# Fitting an antibody Fv to a YdbC family protein

The site on the YdbC family protein from Ileibacterium valens poses a mixed chemical problem. Nonpolar side chains on its strands lie near a polar loop carrying both positive and negative charge. A binder has to cover nonpolar surface while compensating any polar groups it takes out of water.

Target sequence: MREFNYKVIKDLGVISESGDCVKKVCLISFNDRNPKIDIRSWKGDQMCKGILLSHEEAAVLRDILQSLEL

Starting Fv: VH: QVQLVQSGAEVKKPGSSVKVSCKASGGTLRKYVVGWVRQAPGQGLEWVGSVLPIYDVINYARKFQGRVTITADKSSNIAYMELTSLRFEDTAVYYCARRKLKDDDDDDDESSAGDTVWGQGTTVTVSS VL: QSALTQPPSASGSPGQSVTISCTGTYNDKGNLNHVSWYQQHAGKVPKLMIFEVSKRPSGVPDRFSGSKSGNTASLTVSGLQAEDEADYYCSSLIGNPVTRVFGGGTKLTVL

The prefixes H: and L: mark the binder's heavy and light chains, and target residues have no prefix. Numbering is sequential along each chain. All structures and outcomes here are computed predictions, untested by experiment.

## H:Asp104Asn

H:Asp104, in CDR-H3, forms a salt bridge with Lys36. With the starting design as the baseline, asparagine lowers predicted affinity. The variant has no reliable pose, but losing the charge pair plausibly matters in this background. The starting Fv remains the working design.

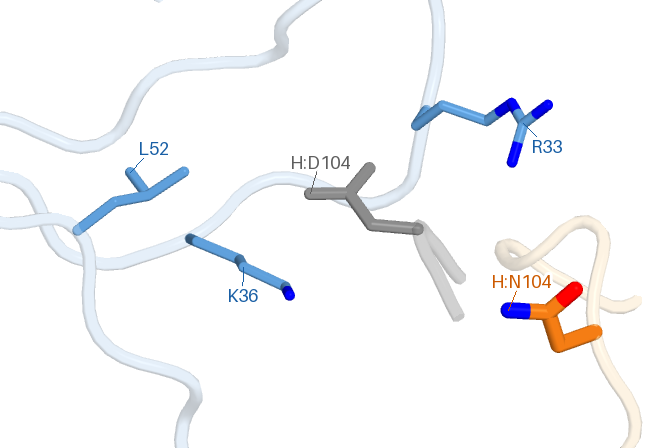
H:Asp104Asn overlaid on the earlier pose near Arg33 and Lys36, with the old side chain gray, the new one orange and target residues blue. The close-ups each come from a single predicted structure, whose polar contacts are dashed; some don't hold up in repeat predictions, and the text doesn't count them.

## H:Leu101Tyr and L:Gly95Val

H:Leu101 in CDR-H3 rests against Asn34, while L:Gly95 in CDR-L3 grazes Lys7. With tyrosine and valine in their places, predicted affinity worsens. The binding geometry is uncertain. Both replacements add bulk, but neither can be blamed alone, and both are dropped.

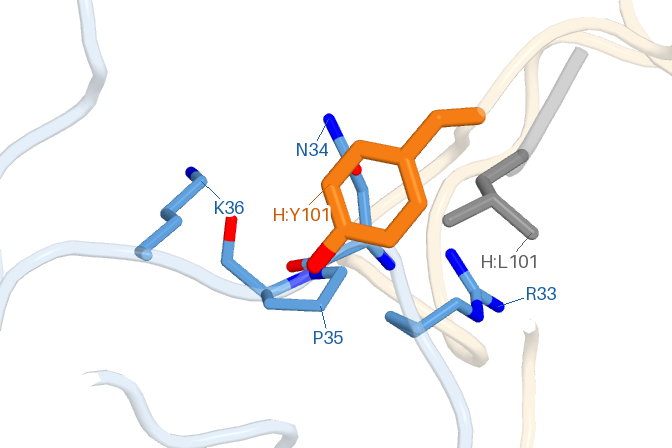
H:Leu101Tyr overlaid on the earlier pose near Asn34 and Pro35.

## L:Leu93Asn

L:Leu93 in CDR-L3 has no consistent target contact. Once it becomes asparagine, the modelled interaction is strengthened, and the replacement is kept. L:Asn93 lightly touches Asp32, L:Pro97 gains contact with Asp32, and L:Asn96 eases away from Ile9. An amide may suit the acidic neighbor better than a hydrocarbon does.

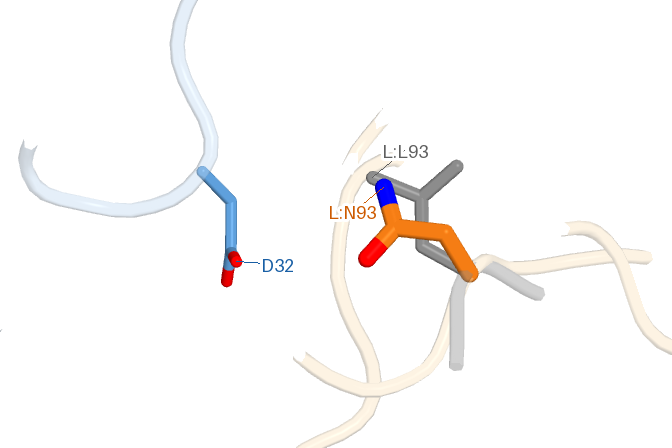
L:Leu93Asn beside Asp32.

## H:Leu101Gln

Glutamine replaces the leucine lying against Asn34. In this event, affinity is expected to decrease, so leucine stays. No dependable pose emerges. Leucine's compact, nonpolar shape may fit here better than either glutamine or tyrosine.

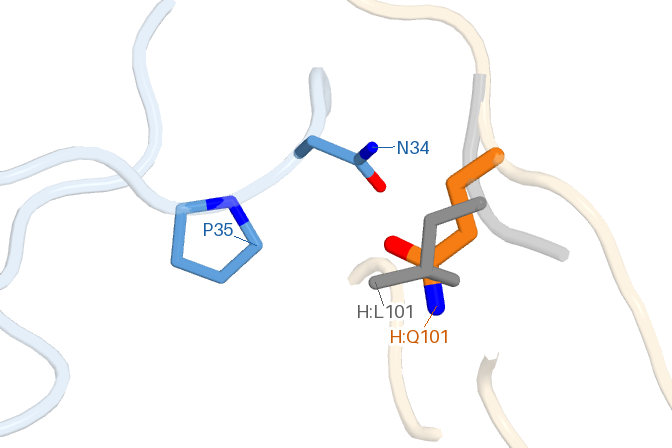
H:Leu101Gln with Asn34 and Pro35.

## L:Asn96Gly

L:Asn96 in CDR-L3 now only brushes Ile9 and Asp32. With glycine here, predicted binding goes up, and this variant becomes the working design. L:Gly96 skims Lys7 and Asp32, while L:Pro97 gains packing against Ile9. Removing the side chain probably lets the loop settle closer.

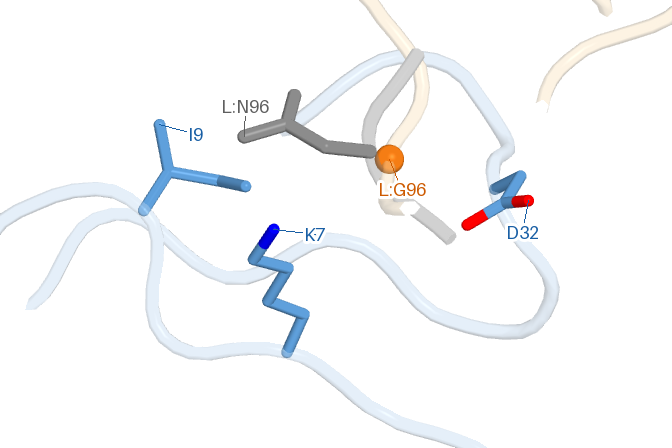
L:Asn96Gly with Lys7, Ile9 and Asp32.

## H:Leu52Phe

H:Leu52 in CDR-H2 sits against Pro35. Predicted affinity after replacement by phenylalanine is essentially unchanged. The ring keeps that contact, and H:Tyr55 gains a hydrogen bond to the Pro35 backbone, without evident net benefit. The working design retains leucine.

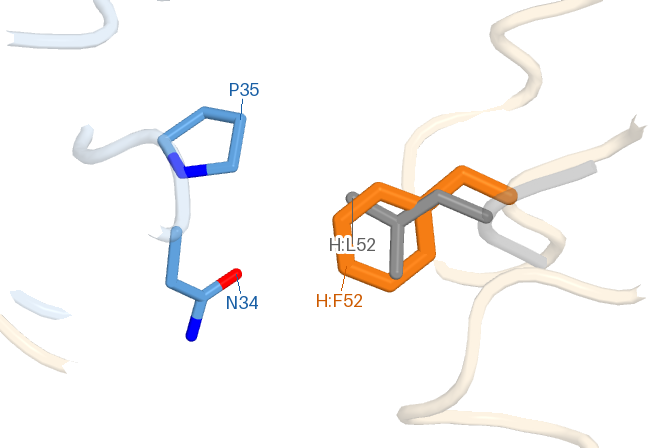
H:Leu52Phe with Asn34 and Pro35.

## H:Val57Leu

H:Val57 in CDR-H2 contacts Ile9. Relative to the working design, leucine lowers predicted affinity and is set aside. It still meets Ile9, so the contacts do not explain the loss.

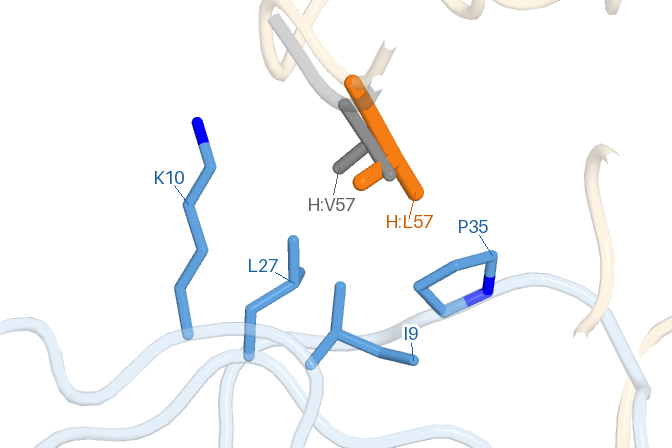
H:Val57Leu with Ile9, Lys10 and Leu27.

## L:Pro97Ser

L:Pro97 in CDR-L3 nestles among Ile9, Ser29, Asp32 and Pro35. Serine takes its place, and predicted affinity worsens sharply. The variant cannot be placed reliably. Serine probably sacrifices both the ring's packing surface and its backbone restraint, and proline stays.

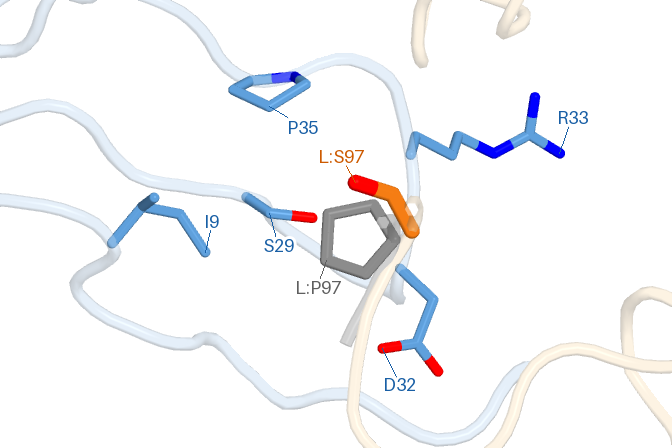
L:Pro97Ser with Ile9, Ser29, Asp32 and Pro35.

## H:Arg30Met, H:Tyr55Ile, L:Lys29Pro and L:Asn31Lys

H:Arg30 in CDR-H1 hydrogen-bonds to His55. H:Tyr55 in CDR-H2 lies against Leu27, Ile37 and His55, and its backbone bonds to Lys10. In CDR-L1, L:Lys29 has no stable contact and L:Asn31 grazes Asp32.

Once all four replacements are made, the modelled interaction is severely undermined, and none is kept. The pose is unresolved. Lost aromatic packing is one possible cause, but the effects cannot be separated.

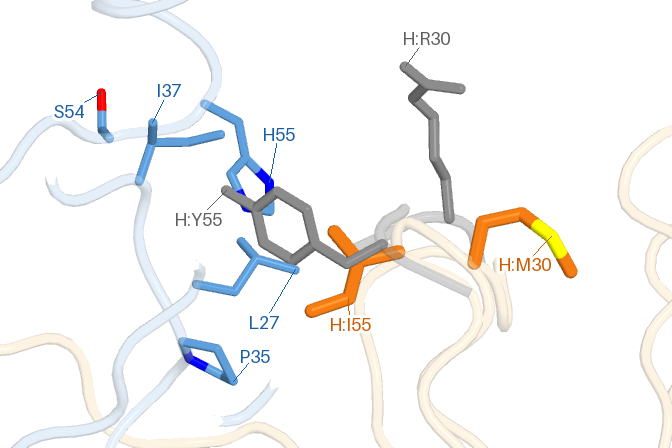
H:Tyr55Ile and H:Arg30Met with Leu27, Ile37 and His55.

## L:Asn93His

L:Asn93 makes glancing contact with Asp32. With histidine here, affinity is expected to decrease, so asparagine stays. Histidine touches Asp32 just as lightly, leaving the difference unexplained.

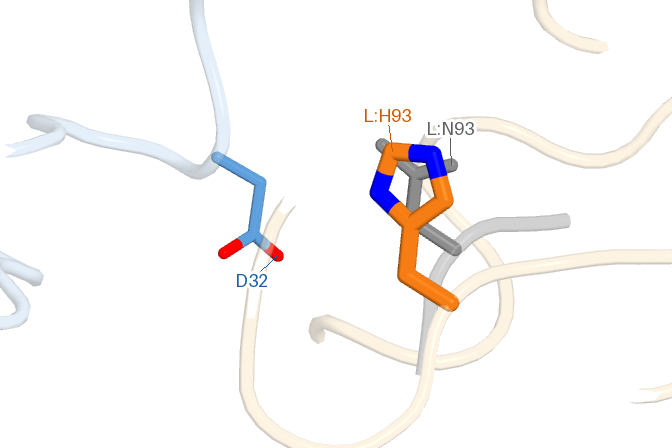
L:Asn93His beside Asp32.

## L:Pro97Leu

Leucine replaces the proline that meets Ile9, Ser29, Asp32 and Pro35. Predicted binding goes down steeply, and the variant is discarded. Leucine reaches the same residues, but L:His34 loses a hydrogen bond to the backbone of target Asn31. Proline may therefore supply a loop shape that nonpolar contact alone cannot replace.

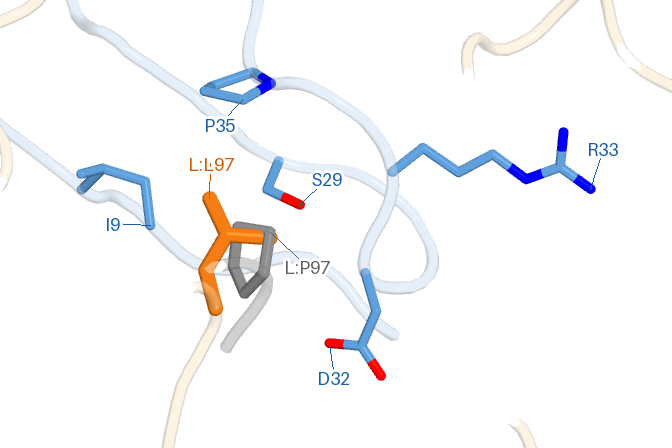
L:Pro97Leu with Ile9, Ser29, Asp32 and Pro35.

## L:Pro97Tyr

The same proline, packed between the target's strands and loop, becomes tyrosine. Predicted affinity afterward is greatly reduced, and proline again stays. No trustworthy pose is found. Small polar, aliphatic and aromatic replacements all fare poorly, suggesting a need for proline's particular geometry.

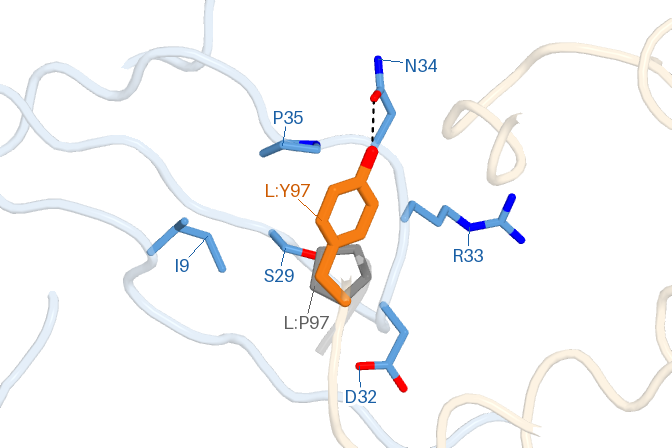
L:Pro97Tyr with Ile9, Ser29, Asp32 and Pro35.

## H:Tyr55Trp and L:Gly95Asp

H:Tyr55 covers Leu27, Ile37 and His55, while L:Gly95 just reaches Lys7. Against the working design, tryptophan and aspartate together raise predicted affinity, and both are carried forward.

H:Trp55 preserves the packing and the backbone hydrogen bond to Lys10. L:Asp95 lies against Lys7 and forms a salt bridge with it. The broader ring, the new charge pair or both could account for the gain.

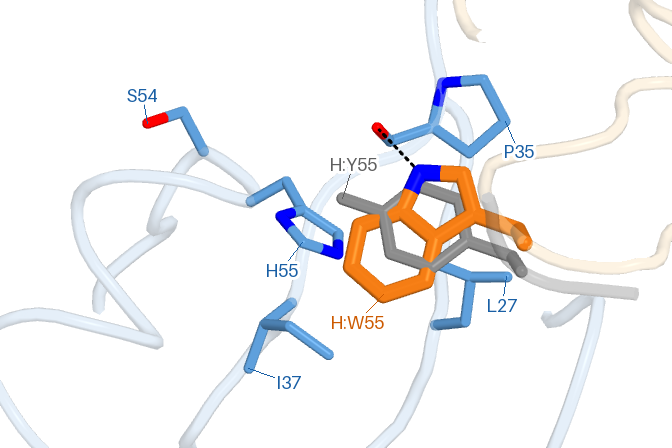
H:Tyr55Trp with Leu27, Ile37 and His55.

## H:Leu52Tyr, H:Lys102Ser, L:His34Leu and L:Val98Leu

H:Leu52 contacts Pro35. H:Lys102 in CDR-H3 shares a backbone hydrogen bond with Asn34 and lies against Arg33, bringing positive charges together. L:His34 in CDR-L1 bonds to the backbone of target Asn31, and L:Val98 in CDR-L3 has no persistent contact. With the four replacements in place, predicted affinity improves, and all join the working design.

H:Tyr52 keeps the Pro35 contact and adds a hydrogen bond to Asn34. H:Ser102 retains the backbone bond and hydrogen-bonds to Arg33, which also gains a salt bridge with L:Glu52. L:Leu34 rests on Asp32, H:Val57 gains contact with Lys10, and L:Leu98 still has no regular partner. Relief of repulsion near Arg33 is a plausible contributor, although no replacement is tested alone.

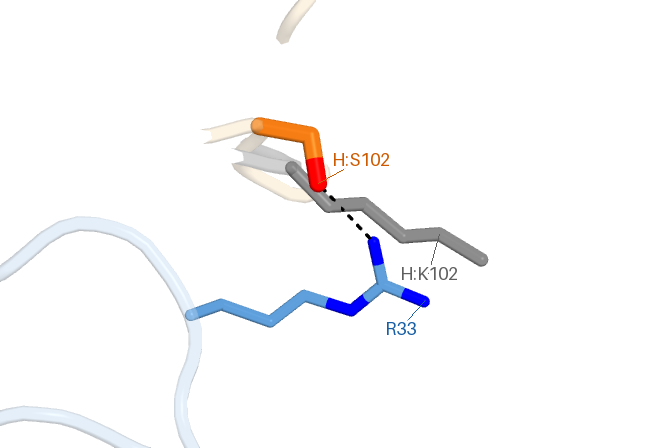
H:Lys102Ser beside Arg33.

## H:Asp104Lys

In the current working design, H:Asp104 only brushes Arg33. Once it becomes lysine, the modelled interaction is roughly preserved, and the replacement is not adopted. Lysine makes the same faint contact. The Lys36 salt bridge is already absent, which may explain why charge reversal is tolerated here although neutralization is costly in the starting design.

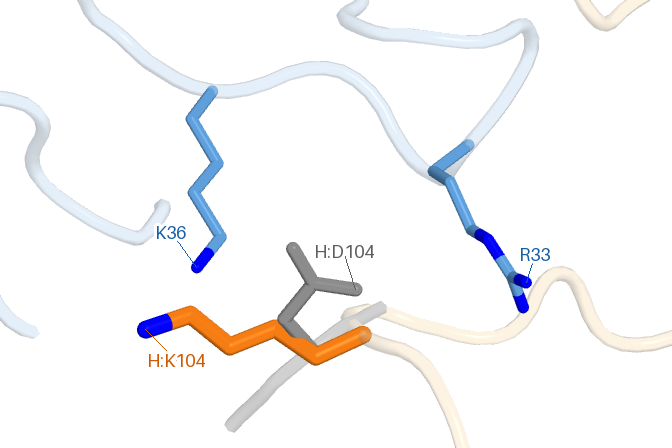
H:Asp104Lys with Arg33 and Lys36.

## L:Gly96Leu

The backbone of L:Gly96 now hydrogen-bonds to Asp32. With leucine here, affinity is expected to decrease, so glycine stays. Leucine loses that bond and merely skims Lys7 and Ile9. The salt bridge from L:Asp95 to Lys7 and the contact of L:Pro97 with Pro35 also disappear, suggesting that a side chain displaces the loop.

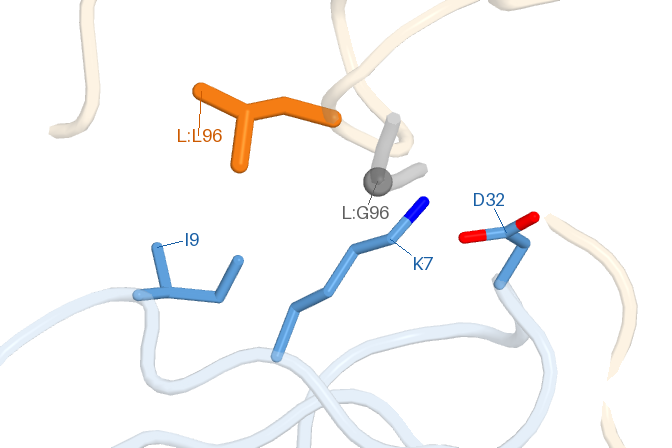
L:Gly96Leu with Lys7, Ile9 and Asp32.

## The resulting design

The best design overall carries H:Leu52Tyr, H:Tyr55Trp, H:Lys102Ser, L:His34Leu, L:Leu93Asn, L:Gly95Asp, L:Asn96Gly and L:Val98Leu. Its predicted binding is far better than that of the starting Fv, with moderate confidence in the modelled interface.

Final Fv: VH: QVQLVQSGAEVKKPGSSVKVSCKASGGTLRKYVVGWVRQAPGQGLEWVGSVYPIWDVINYARKFQGRVTITADKSSNIAYMELTSLRFEDTAVYYCARRKLSDDDDDDDESSAGDTVWGQGTTVTVSS VL: QSALTQPPSASGSPGQSVTISCTGTYNDKGNLNLVSWYQQHAGKVPKLMIFEVSKRPSGVPDRFSGSKSGNTASLTVSGLQAEDEADYYCSSNIDGPLTRVFGGGTKLTVL

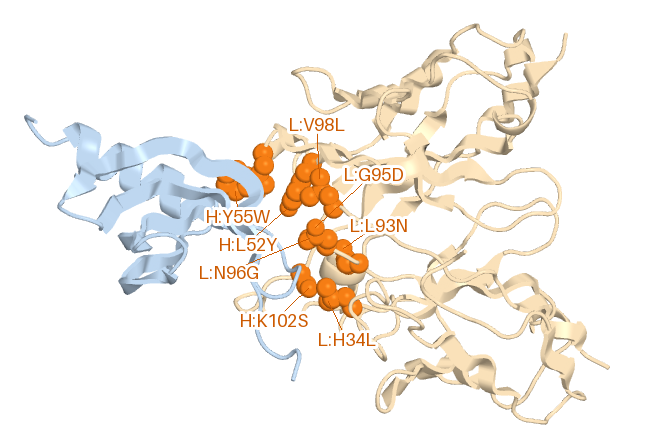
The whole final complex, with the target pale blue, the binder pale orange and side chains that differ from the start as orange spheres.

## What this target asks of a binder

The predictions favor a closely fitted CDR-L3, with the amide of L:Asn93 beside Asp32, glycine at L:96, and above all L:Pro97 against Ile9, Ser29 and Pro35. On the heavy chain, they favor valine at H:57 against Ile9 and leucine at H:101 against Asn34.

With less certainty, because the evidence comes from combined replacements, they favor a large aromatic at H:55 over Leu27, Ile37 and His55, a carboxylate at L:95 facing Lys7, tyrosine at H:52 reaching Asn34, and a small neutral hydrogen-bonding residue at H:102 beside Arg33. The salt bridge from H:Lys31 to Glu56 appears in both the starting and final models but is never probed.

The predictions argue against replacing L:Pro97, adding bulk at L:96 or H:57, and probably placing positive charge tight against Arg33.